The target is cytochrome b-c1 complex subunit 6 from Trichuris, represented by this sequence: MAEEEIQDPLQKLREKCKEDPCGKFVQALGVCTERVLSRKSTEENCHDEVVDLMTCVDKCAVSRAFKMLK

The starting antibody Fv, with its heavy (HC) and light (LC) chains each numbered sequentially, is: VH: EVQLVESGGDLVKPGGSLKLSCAASGFTFSNYMMSWVRQTPDKRLEWVATITSDGSKTYYPDTVKGRFTISRDNAKNTLYLQMSSLKSEDTAMYYCTRIGPPSQPNFLWMDYWGQGTSVTVSS VL: NIMMTQSPSSLAVSAGEKVTMNCKSSQSLYNSNVQLILLAWYQQKPGQSPKLLIYWASNRASGVPDRFTGSGSGTDFTLTISSVQTEDLAVYYCHQKLRLDSRTFGGGTKLEIK

All structures and binding outcomes described here are computed, and none comes from an assay.

The first candidate carries LC N31→I, which greatly lowers predicted affinity relative to the starting design, the initial baseline. LC N31, in CDR-L1, only grazes target V36 and L37. An isoleucine might seem suited to these aliphatic neighbours, yet the variant has no reliably modelled position on the target. Such marginal contacts do not explain the loss, although a β-branched residue may disturb a loop shape that asparagine supports.

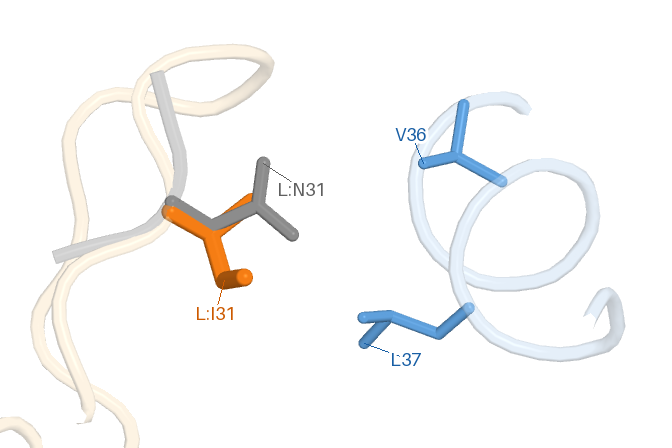
LC N31→I beside target V36 and L37, with the old side chain in gray, the new one in orange and target residues in blue. Throughout, dashed lines are the polar contacts of just the one model drawn; the text follows the consensus of the predictions, so the two can differ.

With LC L36→W + LC N59→D, the antibody is predicted to bind far worse. In the baseline, LC L36 of CDR-L1 brushes target T33, while LC N59 of CDR-L2 hydrogen-bonds to target E15. No dependable complex emerges for the candidate. Aspartate would replace a hydrogen-bond donor with a negative charge facing a glutamate, and tryptophan may crowd its loop, but the two effects cannot be separated.

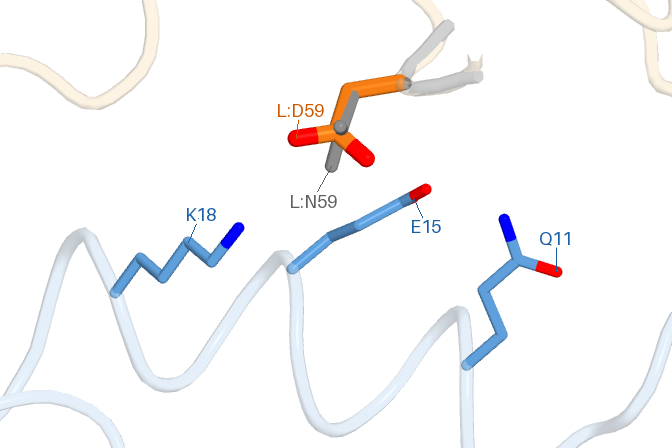
LC N59→D with target Q11, E15 and K18.

For predicted binding, HC F107→I + LC L36→R is very harmful. HC F107, in CDR-H3, lies against target V26, L29, G30 and T33, a helical patch where the glycine leaves room for a flat ring. Isoleucine probably covers that surface less well, and arginine brings a charge to a formerly nonpolar position near target T33. The variant cannot be placed with confidence, and either substitution could be responsible.

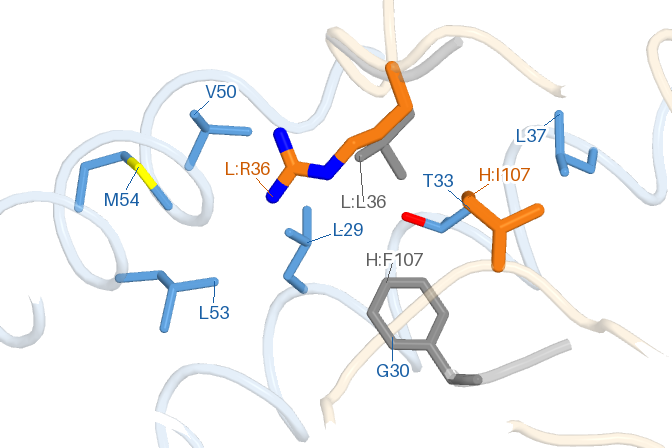
HC F107→I + LC L36→R, laid onto the baseline pose, with target residues including L29, G30, T33 and V50.

Judged against the baseline, LC Y55→V confers sharply diminished binding in the prediction. This framework tyrosine hydrogen-bonds to target E15, the same glutamate that LC N59 engages. Valine has neither the hydroxyl nor the reach, and the candidate's binding mode is left uncertain. The missing bond may contribute, as may the loss of a large ring that could support the neighbouring loops.

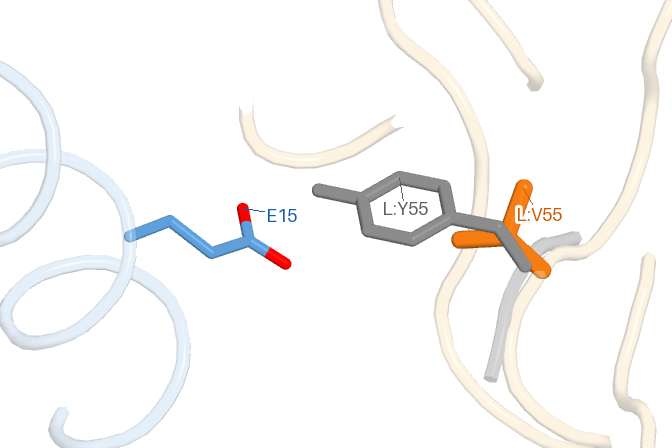
LC Y55→V beside target E15.

The computed effect of HC S103→V + LC K97→L is unfavorable. Locally, little changes: valine rests on target Q27 as the CDR-H3 serine does, and leucine, like the CDR-L3 lysine, scarcely reaches target L37. Elsewhere, however, HC P105 leaves target K18, LC N33 stops packing against target E44, and LC Y55 loses its hydrogen bond to target E15. This suggests a shift in how the antibody sits, which cannot be assigned to either substitution alone.

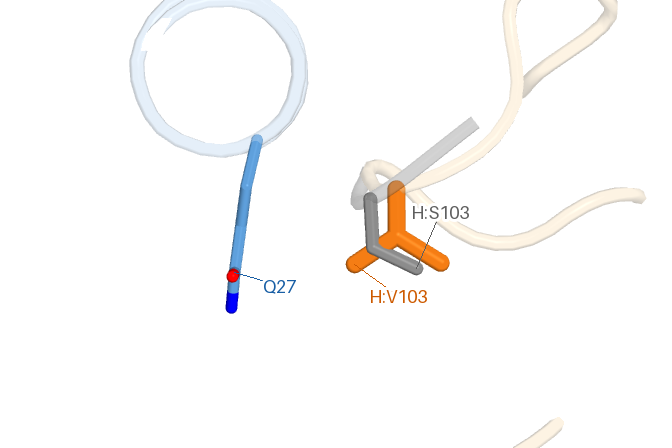
HC S103→V beside target Q27.

Consider LC S32→H + LC N33→Q, which raises predicted affinity above the baseline. At LC position 32 in CDR-L1, the backbone hydrogen bond to target H47 persists. LC Q33 keeps the asparagine's hydrogen bond to the backbone of target E44, its main-chain pairing with C46 and its packing against N45. It also bonds to the backbone of target T42, and packs against V36 in place of E44.

The extra methylene plausibly lets the amide reach further along the exposed backbone of this target loop, although a contribution from the histidine cannot be excluded. Further away, target D8 loses both a salt bridge with LC R60 and a close approach to the like charge of LC D66. Both substitutions are carried forward as the new baseline.

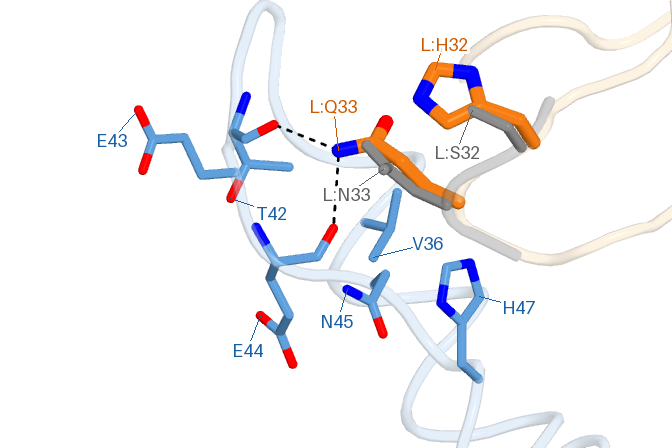
LC S32→H + LC N33→Q with target V36, T42, E43, E44, N45 and H47.

Introducing HC K57→L + HC P105→A makes the modelled binding much worse. HC position 57, in CDR-H2, has no persistent contact with the target as either lysine or leucine. HC P105 packs against target K18, whereas alanine only skims target V26. Removing the proline ring may cost both that packing and some rigidity in CDR-H3, though an indirect effect of the leucine remains possible.

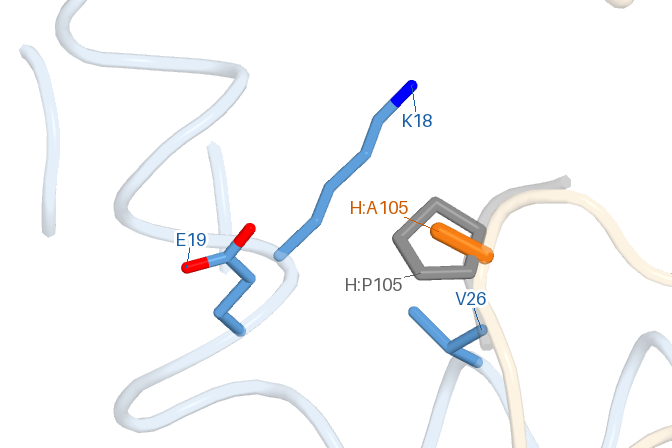
HC P105→A with target K18, E19 and V26.

LC V34→L, made alone, is severely detrimental to predicted binding. The CDR-L1 valine nestles among target T33, V36 and C46, where a helix meets the following loop. Leucine is also hydrophobic, but it is longer and branches further from the backbone, and no credible bound arrangement is found for it. The likely inference is that this site selects closely for size and shape.

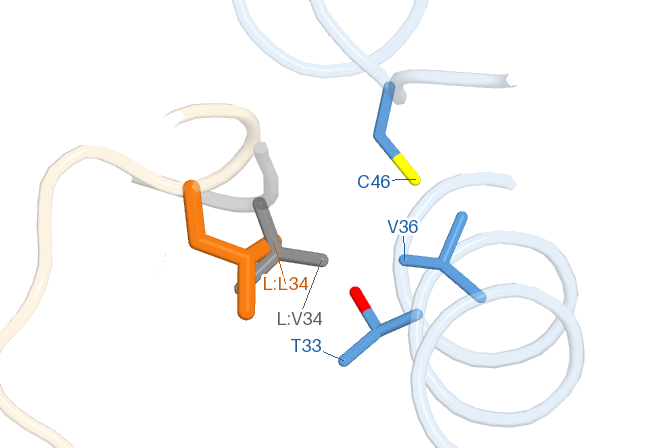
LC V34→L with target T33, V36 and C46.

Compared with the baseline, LC Q35→M + LC L100→P gives much weaker predicted binding. Methionine preserves the CDR-L1 glutamine's packing against target H47 and V50, but loses its hydrogen bond to H47. In CDR-L3, LC L100 lies against target L37 and S38 and forms a main-chain hydrogen bond with L37. Proline, which has no backbone NH, lacks that bond and contacts target S38 and R39 instead. HC P105 and HC F107 also lose touch with target K18 and V26, respectively. Either missing hydrogen bond could underlie the decline.

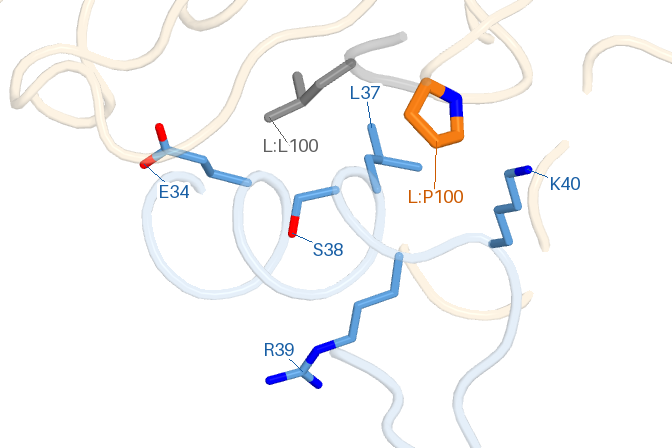
LC L100→P with target E34, L37, S38, R39 and K40.

The predicted effect of HC F107→W + LC Y55→F is strongly unfavorable. Both substitutions preserve aromatic character, yet the complex is no longer modelled reliably. Tryptophan may be too large for the patch formed by target V26, L29, G30 and T33. LC Y55 makes only glancing contact with target E15 in this baseline, so a lost bond to that glutamate is a weak explanation, though the hydroxyl could matter within the antibody.

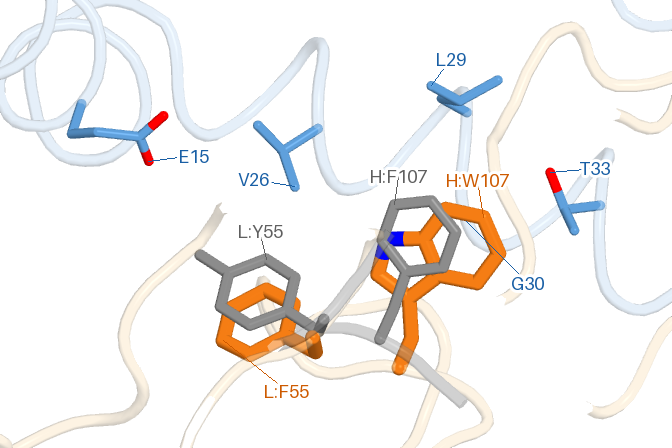
HC F107→W + LC Y55→F with target E15, V26, L29, G30 and T33.

Next comes LC V34→L + LC L98→M, for which expected affinity falls far below the baseline. LC L98, in CDR-L3, has only a slight contact with target L37, whereas LC V34 is seated against target T33, V36 and C46. Again the antibody has no well-defined placement. Leucine at LC position 34 produces a comparable loss alone, so the methionine evidently does not rescue it, and its own effect is unknown.

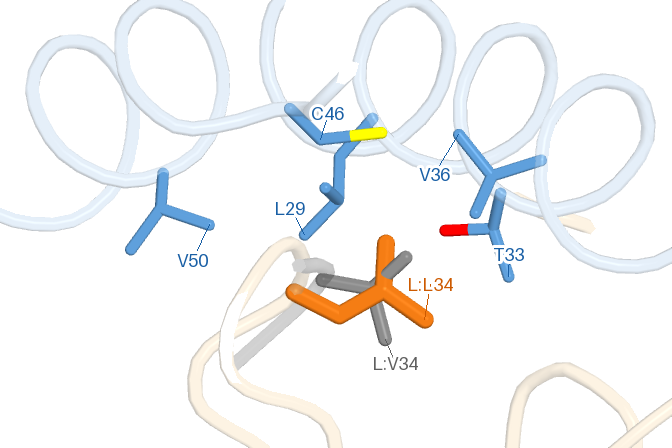
LC V34→L with target L29, T33, V36, C46 and V50.

The pair LC L36→M + LC D101→S is predicted to make the antibody bind far worse. The original residues, in CDR-L1 and CDR-L3, lightly touch target T33 and K40, respectively, and neither replacement holds a stable contact. The larger changes lie elsewhere: target H47 loses its hydrogen bond with the LC H32 backbone and its packing with LC Q35, and HC P105 leaves target K18. One or both peripheral residues may therefore help position the loops that do bind.

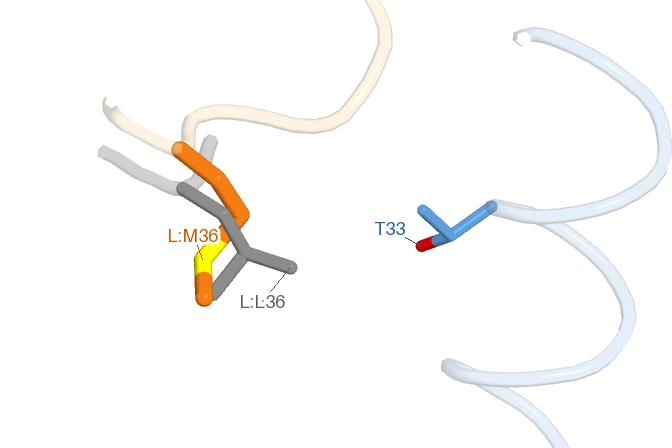
LC L36→M beside target T33.

For binding to the target, HC P102→L is predicted to be beneficial. In the starting complex, this CDR-H3 proline packs against target Q27, G30 and V31 and forms a main-chain hydrogen bond with Q27. Leucine gives up the Q27 contacts, retains G30 and V31, and extends to target E34. Its longer nonpolar side chain probably covers the next helical turn, including the aliphatic part of the glutamate, well enough to outweigh the lost bond. As the only substitution, it accounts for the gain, and it joins the baseline.

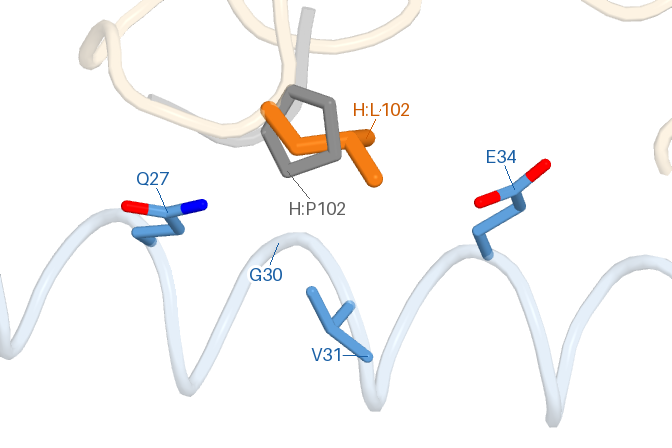
HC P102→L with target Q27, G30, V31 and E34.

Against this baseline, HC L108→R confers greatly reduced computed binding. The CDR-H3 leucine packs against target T33 and E34, and arginine exchanges that packing for a salt bridge with E34. Meanwhile, HC S103 parts from target Q27, LC R99 parts from target K40, and LC L100 loses its main-chain bond with target L37. Accommodating the long charged side chain appears to cost more across the interface than the ion pair returns.

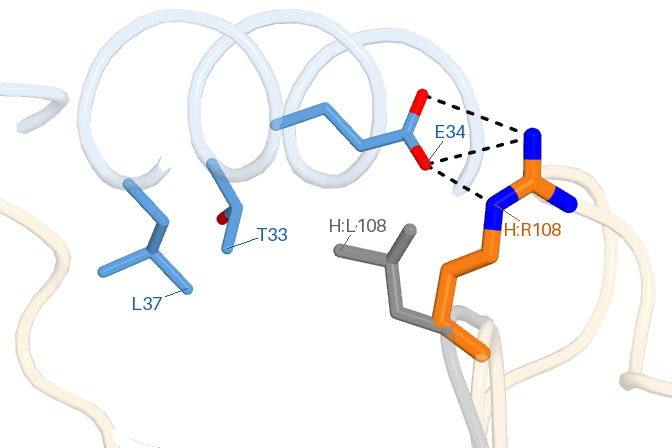
HC L108→R with target T33, E34 and L37.

The modelled consequence of LC V34→K is highly unfavorable. Lysine would put a long, charged side chain into the compact site bounded by target T33, V36 and C46, and no trustworthy complex results. Burying a charge may add a penalty, but because leucine also fares badly, poor steric fit is the simplest explanation common to both.

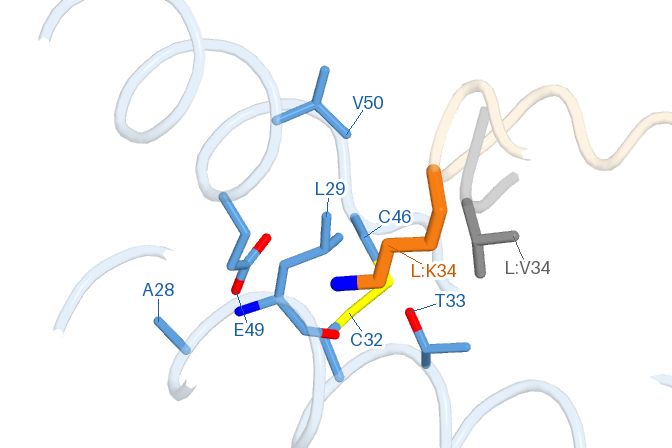
LC V34→K, laid onto the baseline pose, with target residues including L29, C32, T33, C46 and E49.

Take HC L102→P + LC K97→S, which lowers predicted affinity by a wide margin. The restored proline contacts target G30 and V31 but not E34, while serine, like lysine, remains at the fringe of target L37. HC F107 also loses its packing against target V26 and L29, as does HC L108 against target E34. The result agrees with the earlier preference for leucine at HC position 102. However, both candidates that replace LC K97 fare worse, so the reversion may not be the sole cause.

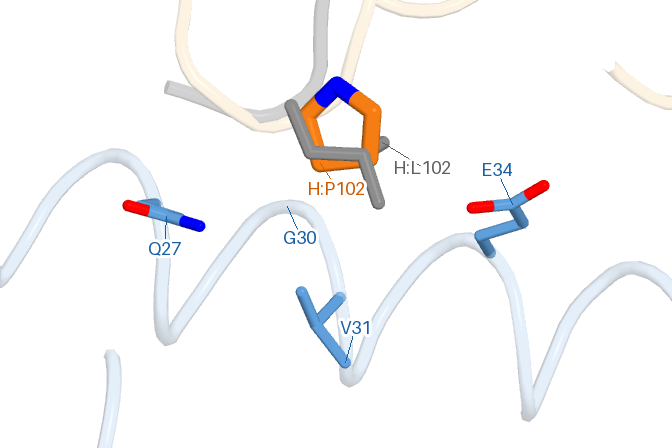
HC L102→P with target Q27, G30, V31 and E34.

With HC Y59→G + LC L98→Y, the antibody is expected to bind worse. Glycine removes the CDR-H2 tyrosine's faint contact with target S38, and the new CDR-L3 tyrosine is as marginal to target L37 as the leucine it replaces. LC L100 even gains packing against target E34. These contacts do not account for the decline, which might instead reflect altered packing within the antibody.

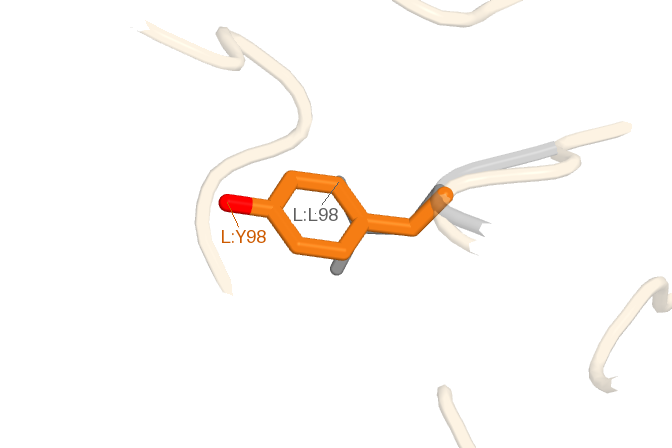
LC L98→Y, with no target residue near enough to be drawn.

The best design overall combines HC P102→L + LC S32→H + LC N33→Q. It is predicted to bind far better than the starting antibody, and its interface is modelled with confidence.

Its sequence is: VH: EVQLVESGGDLVKPGGSLKLSCAASGFTFSNYMMSWVRQTPDKRLEWVATITSDGSKTYYPDTVKGRFTISRDNAKNTLYLQMSSLKSEDTAMYYCTRIGPLSQPNFLWMDYWGQGTSVTVSS VL: NIMMTQSPSSLAVSAGEKVTMNCKSSQSLYNHQVQLILLAWYQQKPGQSPKLLIYWASNRASGVPDRFTGSGSGTDFTLTISSVQTEDLAVYYCHQKLRLDSRTFGGGTKLEIK

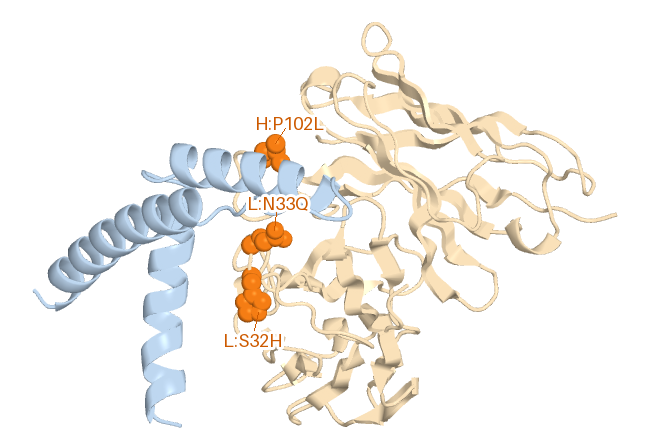
The whole final complex, with the target in pale blue, the antibody in pale orange and the side chains that differ from the start as orange spheres.

The predictions favor a binder that covers the target helix from V26 to S38 with closely fitted, mostly nonpolar side chains. In CDR-H3, this means leucine at HC position 102 over target G30, V31 and E34, the ring of HC F107 over V26, L29, G30 and T33, and HC L108 against T33 and E34. HC S103 and HC P105 extend the contact to target Q27 and K18. Toward the end of the helix, LC L38 and LC L100 meet target L37, the latter also through its main chain, and LC R99 rests against target K40 just beyond.

At the adjoining target loop, the preference is for a small hydrophobic residue flanked by amides. LC V34 fills the space beside target T33, V36 and C46. LC Q33, favored in combination with LC H32, bonds to the backbone of target T42, E44 and C46, and LC Q35 bonds to target H47. At the periphery, LC N59 supplies a neutral hydrogen-bonding partner for target E15, and LC D66 an acidic partner for target K12.

The predictions argue most directly against lengthening LC V34, trading the packing of HC L108 for a salt bridge, and placing isoleucine at LC position 31 or valine at LC position 55. Paired substitutions also suggest, less conclusively, avoiding a change of ring at HC F107, an acid facing target E15, proline at LC position 100, and replacement of LC L36 or LC K97. A position that scarcely contacts this target is not necessarily free to vary.